Changing a minibinder against a Jannaschia aquimarina toxin

A methionine stands out on one helix of the target, a toxin from Jannaschia aquimarina, offering a flexible, oily side chain among charged and polar neighbours. An 81-residue minibinder lays its first helix along this surface, while its second and third helices reach a nearby strand and loops. All structures and binding effects described here are computed predictions, and none has been measured.

The target sequence, which may be one domain of the toxin: MGERWTLTQRAEGDLADIWRFGVRKWSIEQADRYQDAILDVLDMLGRHPGIAPRRDHLLPGLRAFPHASHVIFYRATDPDRGGIEILRIGHGRQDWSALIR

The starting binder sequence: MFTEEDLEIIRDLRKIFRREYGVDVSEEALVAFYRRLLRAFRIMAAADDGDDDEDDPEVQAYFRAMDEAYDALAREARRQR

Here is the predicted structure of the unmutated complex.
Amino acid sequence: MGERWTLTQRAEGDLADIWRFGVRKWSIEQADRYQDAILDVLDMLGRHPGIAPRRDHLLPGLRAFPHASHVIFYRATDPDRGGIEILRIGHGRQDWSALIR
Amino acid sequence: MFTEEDLEIIRDLRKIFRREYGVDVSEEALVAFYRRLLRAFRIMAAADDGDDDEDDPEVQAYFRAMDEAYDALAREARRQR
């Protein structure tokens, strides 16, 4: 089962921050469930990269998929390699242009 | 009418929500969530020539649509417990 997505360093940090916040606000168990659900979302986005509309005015090729209170920002990678690149995972009500910068 | 890709996405959503909530939600709830998601995407696609400013009425409609979708899903998950 090959991976269809990769995380940038910033997105890796975002995911870790979300997990740490979840531990503080909920529990380790719920934070783990939420992180695992996000990973399943990434798998789905890799299989169906066109599911979310483009937000080209923010960054060419950028797409944004909402999950709960967060938004996953991604774009398709090189066609020869396949898959998607996860650029950021931010809070849905954040300034998206500032987040993507 | 759902395409084959739509049905694959609905199956993925079942796994995702099973993971997050610890219960299976009904097929009806999954389909309803997916329809709300697609509506939210149409709202954002229609706003592609505007700002993604949080005060923009179309951006606010998008957030309302997504809040409604997740609220309905959370209620369904509680009923399944």
């Amino acid at each position: 089962m090959g991976e269809r997505w990769t995380l940038t360093q910033r997105a890796e940090g975002d995911l870790a921050d979300i997990w740490r916040f979840g531990v503080r606000k909920w529990s380790i168990e719920q934070a783990d469930r939420y992180q695992d659900a996000i990973l399943d979302v990434l798998d789905m986005l890799g299989r169906h990269p066109g599911i979310a509309p483009r937000r080209d005015h923010l960054l060419p090729g950028l797409r944004a998929f909402p999950h709960a209170s967060h938004v996953i920002f991604y774009r398709a990678t090189d066609p020869d390699r396949g898959g998607i690149e996860i650029l950021r995972i931010g809070h849905g009500r954040q300034d998206w242009s500032a987040l993507i910068r | 009418m759902f395409t084959e890709e739509d049905l694959e996405i609905i199956r993925d959503l079942r796994k995702i929500f099973r993971r997050e909530y610890g219960v299976d939600v009904s097929e009806e709830a999954l389909v309803a969530f997916y329809r709300r998601l697609l509506r939210a995407f149409r709202i954002m696609a229609a706003a592609d020539d505007g700002d993604d400013d949080e005060d923009d009425p179309e951006v606010q409609a998008y957030f309302r649509a997504m809040d409604e979708a997740y609220d309905a899903l959370a209620r369904e998950a509680r009923r399944q417990r």

Each design is made from the reference, meaning the best binder so far, and compared with it. Changes are always in the binder, and the starting sequence is the first reference.

The predicted outcome of I16Y is a large loss of binding. In the binder's first helix, Ile16 rests against the target's Asp40, Val41 and Met44, the methionine just introduced. With tyrosine there, the binder cannot be placed reliably, so there are no new contacts to inspect. The long aromatic side chain may simply not fit.

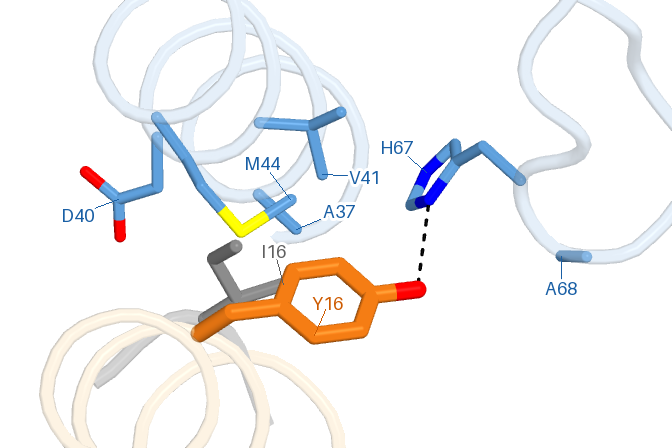
I16Y near target Asp40, Val41 and Met44, with the old side chain gray, the new one orange and target residues blue. Dashes in these pictures mark polar contacts in a single prediction; the text follows the consensus of the predictions, so the two can differ.

For I9V with F17L, both in the first helix, predicted binding moves sharply downward. Val9 keeps the contacts that Ile9 makes with target His48 and Ile51, while Leu17 gives up a faint touch on target His67. Binder Lys15 also leaves target Asp40, and binder Tyr70 loses its hydrogen bond to the backbone of target Pro66. Smaller side chains may loosen the helix's packing, but neither change can be blamed alone.

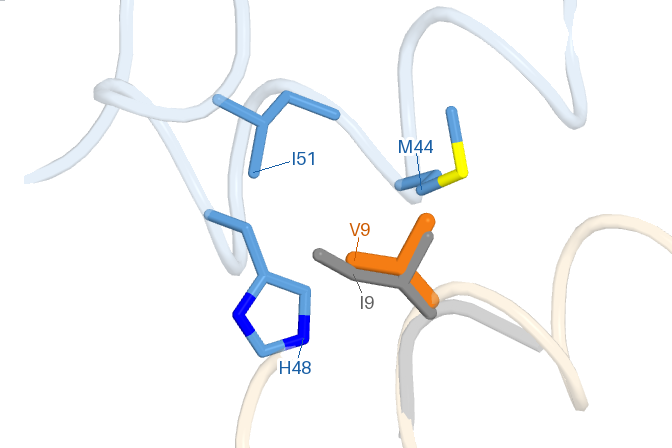
I9V beside target Met44, His48 and Ile51.

As for I16L, the design is predicted to end up binding far worse. Leu16 still meets target Asp40 and Val41 but misses Met44, and along the same helix binder Glu8 loses its hydrogen bond to target His48. Leucine is as large and about as oily as isoleucine but branches farther from the backbone, which suggests that shape matters here.

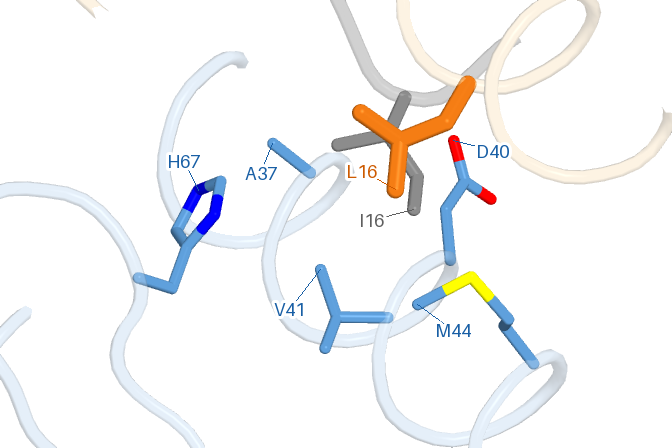
I16L with target Asp40, Val41 and Met44.

My read on D12S with D52R is probably no real difference in predicted affinity. In the first helix, Ser12 stays against target Met44 but gives up the salt bridge to target Arg47. In the binder's loop, Arg52 finds no lasting partner, whereas Asp52 pairs with target Arg55 and hydrogen bonds to His57. Such charge pairs may earn little because water competes for them. The reference stays as it is.

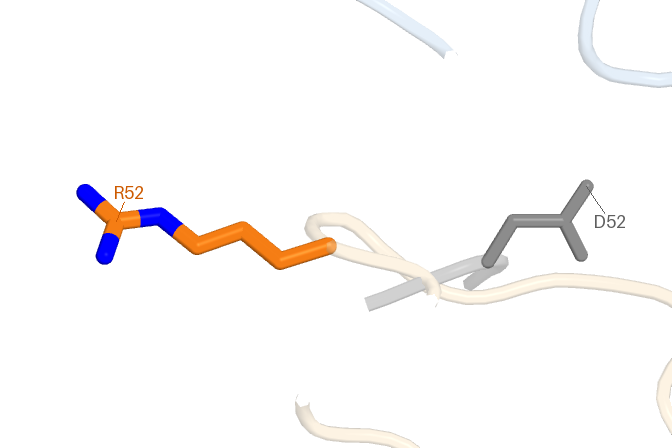
D52R, with the old binder laid onto the new pose and no target residue near enough to draw.

Against the reference, the design with E20K and L37E loses heavily on predicted affinity. Binder Glu20, in the first helix, lies against target Tyr34 and Ala37 and hydrogen bonds to His67. Binder Leu37, in the second, covers target Phe65 and Pro66. No dependable complex emerges after the changes. Reversing one charge and placing another on a nonpolar patch are both plausible causes.

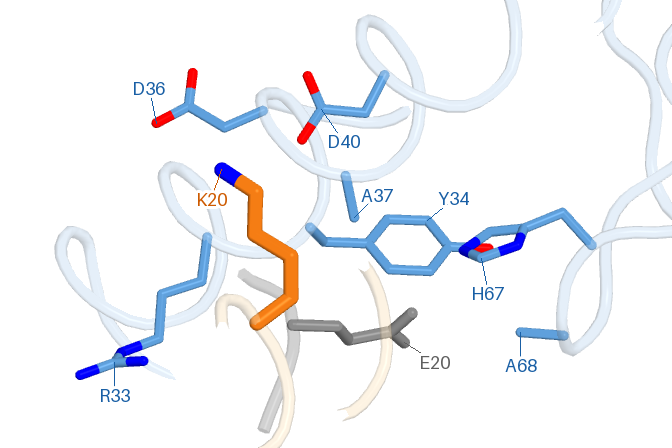
E20K laid onto the earlier design's pose, near target Tyr34, Ala37 and His67.

The prediction is that R19Y with D48Y weakens binding. Arg19, in the first helix, lies along target Asp36 and Ala37 and forms a salt bridge with Asp40. Tyr19 touches the same residues but has no positive charge to offer this acidic patch, which may be the cost. Binder loop position 48 only grazes the target with either side chain, though its share of the effect is unknown.

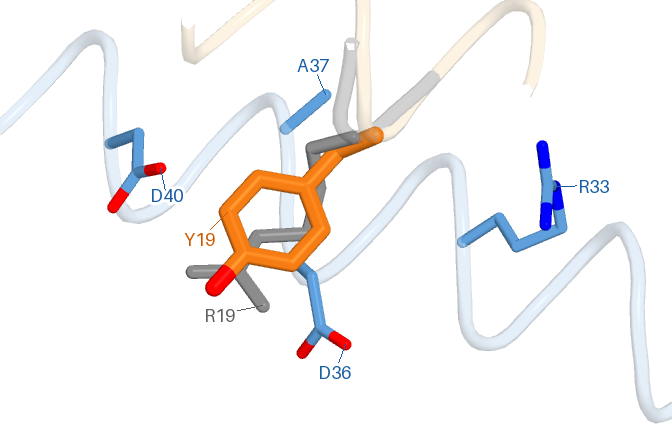
R19Y beside target Arg33, Asp36, Ala37 and Asp40.

The computed outcome of A47V is a gain in binding. This loop residue only brushes target Arg55, as alanine or as valine. Nearby, binder Asp49 gains a backbone hydrogen bond with target His57, while binder Tyr70 loses its bond to the backbone of target Ala68. Branched valine may restrict the loop in a useful way, but its own contacts do not explain the gain. A47V is carried forward in the new reference.

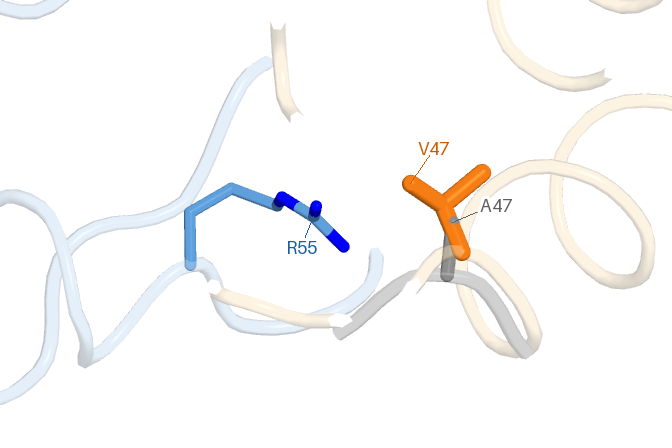
A47V next to target Arg55.

With L13F and I16N, the direction of predicted binding is steeply downward. In the first helix, Phe13 keeps leucine's contact with target Met44 and also reaches Phe65. Asn16 retains only target Asp40, letting go of Val41 and Met44, and binder Lys15 comes close to the like charge of target Arg47. A polar amide probably suits this oily spot poorly, although the larger Phe13 could contribute.

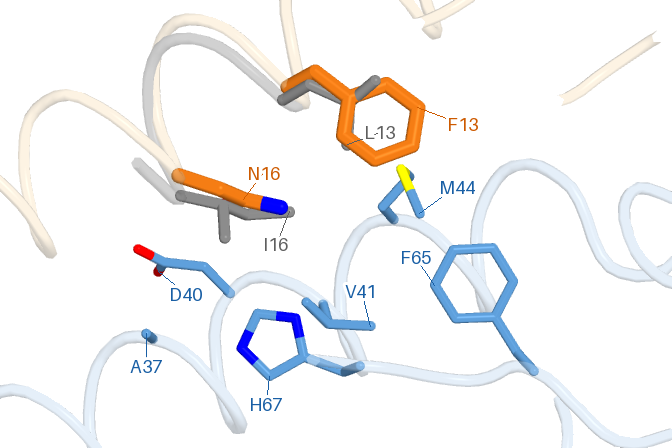
I16N and L13F among target Asp40, Val41, Met44 and Phe65.

As for E20W with Y70V, the modelled binder ends up binding much worse. Trp20 reaches target Trp26, Tyr34 and Ala68 and makes a backbone hydrogen bond with Gln30, but lacks glutamate's bond to target His67. In the third helix, Tyr70 hydrogen bonds to target His67 and the Pro66 backbone, whereas Val70 merely skims target Ala68. Binder Phe63 and Asp67 also lose hold of target Arg93. The new aromatic contacts apparently cannot repay these losses.

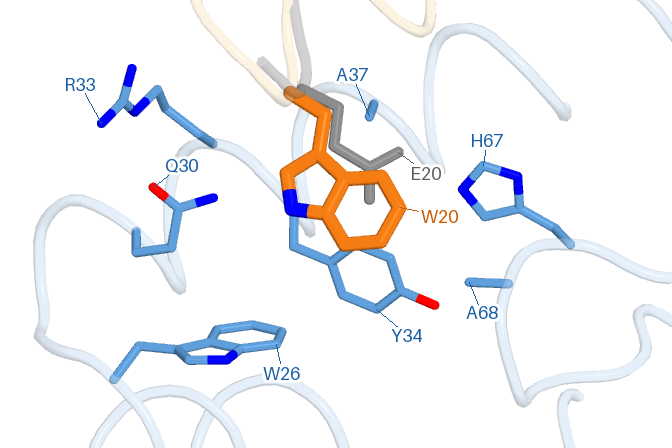
E20W near target Trp26, Gln30, Tyr34, His67 and Ala68.

My read on E5K with I16T is probably a loss in predicted affinity. Lys5, early in the first helix, still touches target His48 but lacks glutamate's hydrogen bond to it. Thr16 meets target Ala37, Asp40 and Val41 and loses Met44. Threonine branches as isoleucine does, yet is shorter and more polar, so either missing contact could matter.

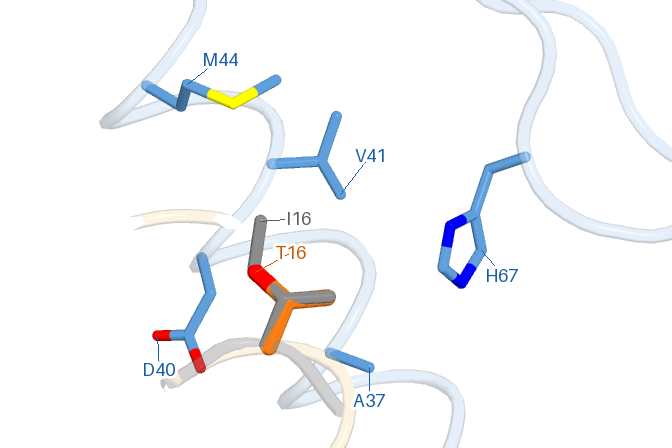
I16T with target Ala37, Asp40, Val41 and Met44.

Against the reference, the design with E20F and F63M loses on computed affinity. Phe20 leans on target Trp26, Gln30 and Tyr34, with no hydrogen bond to His67. In the third helix, Met63 keeps target Gly92 and Trp96 but trades Arg93 for Pro66 and Val71. Every replacement of binder Glu20 so far accompanies a loss, hinting that its acidic group is useful, though it is never changed alone.

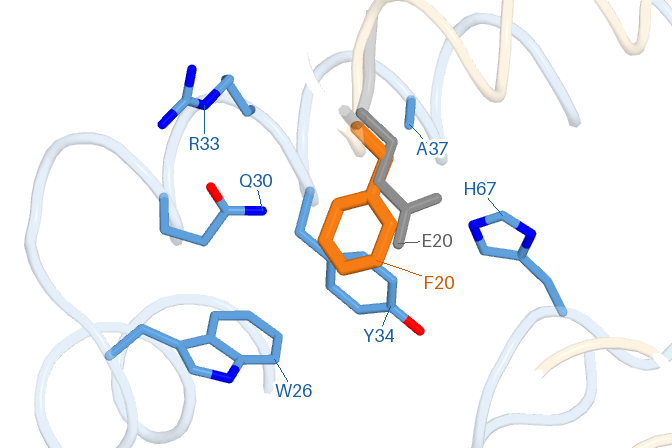
E20F beside target Trp26, Gln30, Tyr34 and His67.

The expectation is that E54R leaves binding essentially unchanged. Binder loop residue Glu54 hardly reaches target Arg93, while Arg54 lies against it and hydrogen bonds to its backbone. Meanwhile binder Asp49 loses its bond with target His57. These effects may cancel, and the change is not kept.

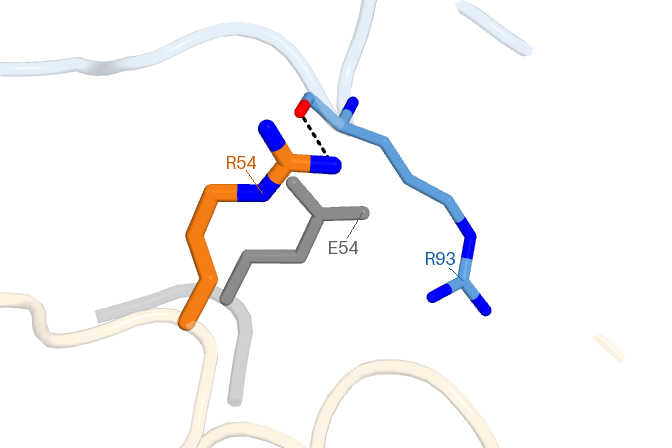
E54R next to target Arg93.

The predicted outcome of L13Y with M66W is a loss of binding. Tyr13 adds target Phe65 to the existing Met44 contact. In the third helix, Met66 touches only target Pro66, while Trp66 spreads onto target His67 and Ala68 and bonds to the latter's backbone. Binder Tyr70, however, loses its packing against His67 and its bond to the Pro66 backbone. The bulky tryptophan may be gaining contacts at its neighbour's expense.

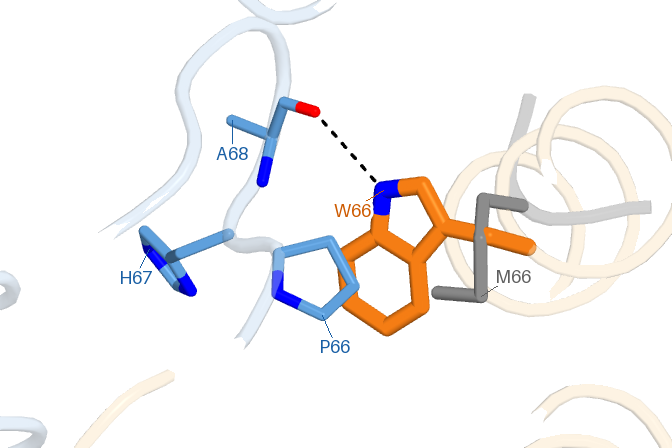
M66W with target Pro66, His67 and Ala68.

For S26P with M66L, predicted binding moves upward. Binder position 26 sits in a loop, with no lasting target contact before or after. Leu66 rests on target Pro66 as methionine does. Binder Tyr70 regains its bond to the backbone of target Ala68, while binder Phe63 leaves target Trp96. Proline may stiffen the loop, and compact leucine may leave Tyr70 room to settle, but their effects cannot be separated. Both join A47V in the reference.

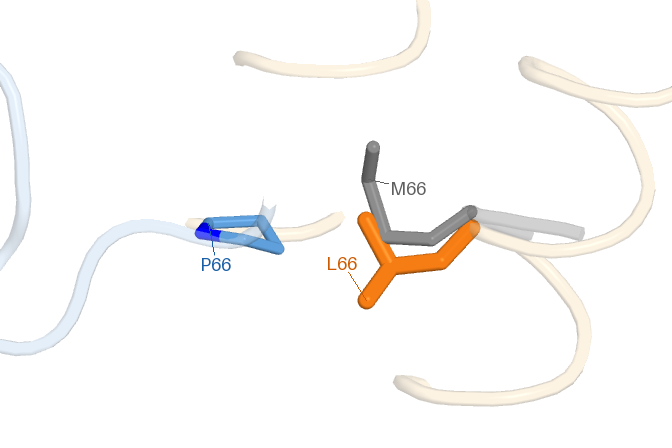
M66L against target Pro66.

As for E76A, the design is predicted to bind about as well as before. This third-helix position makes no sustained contact with the target as glutamate or alanine, so removing the charge presumably disturbs little. The reference keeps Glu76.

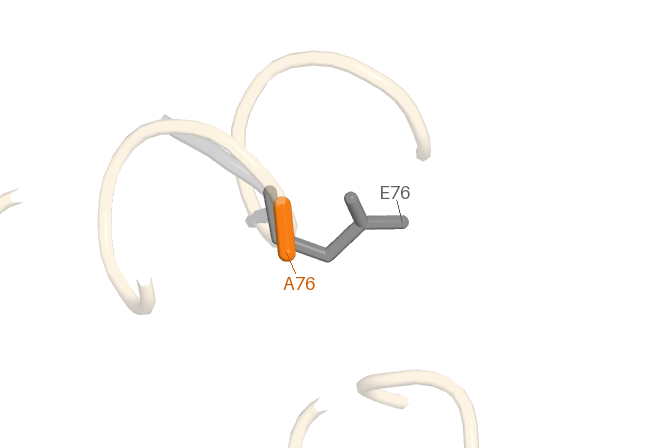
E76A, with no target residue close enough to be drawn.

My read on I9Y is probably a large loss in computed affinity. Binder Ile9 nestles against target His48 and Ile51, and tyrosine leaves the binder without a trustworthy placement. A space suited to a compact aliphatic group may not admit a ring, though no new contacts are available to confirm this.

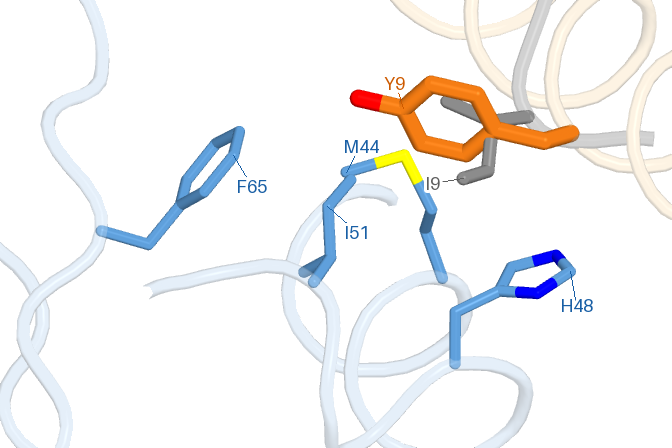
I9Y near target Met44, His48, Ile51 and Phe65.

Against the reference, the F41L design roughly ties on predicted affinity. In the second helix, Phe41 spans target Ile51, Ala52, Pro53, Phe65 and Pro66. Leu41 holds Ile51, Pro53 and Pro66 of that patch, and binder Ala45 now touches target Pro53 too. Nonpolar cover seems to be enough here without an aromatic ring. The change is not carried forward.

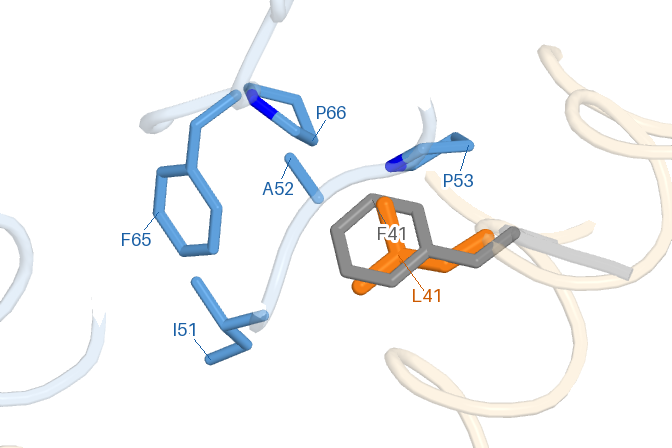
F41L among target Ile51, Ala52, Pro53, Phe65 and Pro66.

The prediction is that I16Y, now made in the reference carrying S26P, A47V and M66L, greatly weakens binding. Ile16 still sits on target Asp40, Val41 and Met44, and tyrosine again yields no reliable complex. The changes elsewhere do not appear to make this position more forgiving.

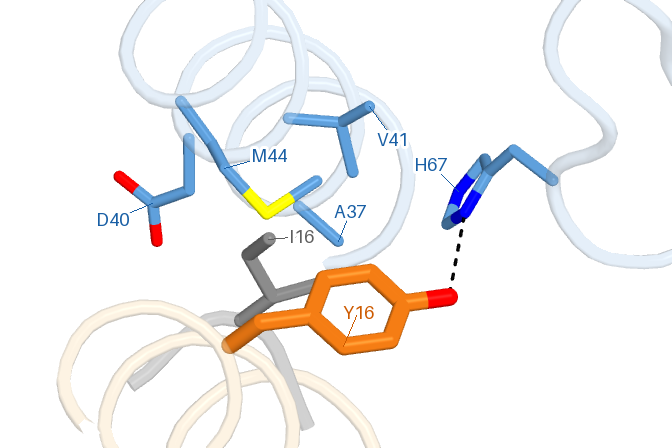
I16Y beside target Ala37, Asp40, Val41, Met44 and His67.

The best design overall carries S26P, A47V and M66L. It is predicted to bind better than the start, and its interface is modelled with confidence.

Its sequence: MFTEEDLEIIRDLRKIFRREYGVDVPEEALVAFYRRLLRAFRIMAAVDDGDDDEDDPEVQAYFRALDEAYDALAREARRQR

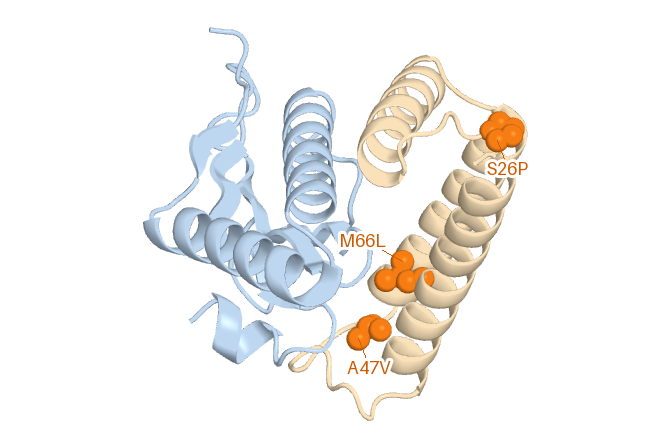
The whole final complex, with the target pale blue, the binder pale orange and the side chains changed by S26P, A47V and M66L as orange spheres.

The predictions favor a binder whose first helix fits closely around target Met44. Isoleucine at binder position 16 has the clearest support, since even leucine does far worse, and every replacement that can be placed loses Met44. Binder Ile9 is preferred against target His48 and Ile51. Paired changes give weaker grounds for keeping binder Leu13 on Met44, Glu5 by target His48, positive Arg19 by target Asp40 and acidic Glu20 by target His67.

Around target Phe65 and Pro66, the predictions favor nonpolar binder side chains: Leu37, phenylalanine or leucine at 41, and Leu66, with room for Tyr70 to hydrogen bond to the target backbone. In the binder's loops they favor Val47 and, together with Leu66, Pro26, while the charges at binder positions 12, 52, 54 and 76 look negotiable. They argue against tyrosine at binder positions 9 and 16 and, more tentatively, against polar groups on the oily patches and large rings that add contact at the cost of existing hydrogen bonds.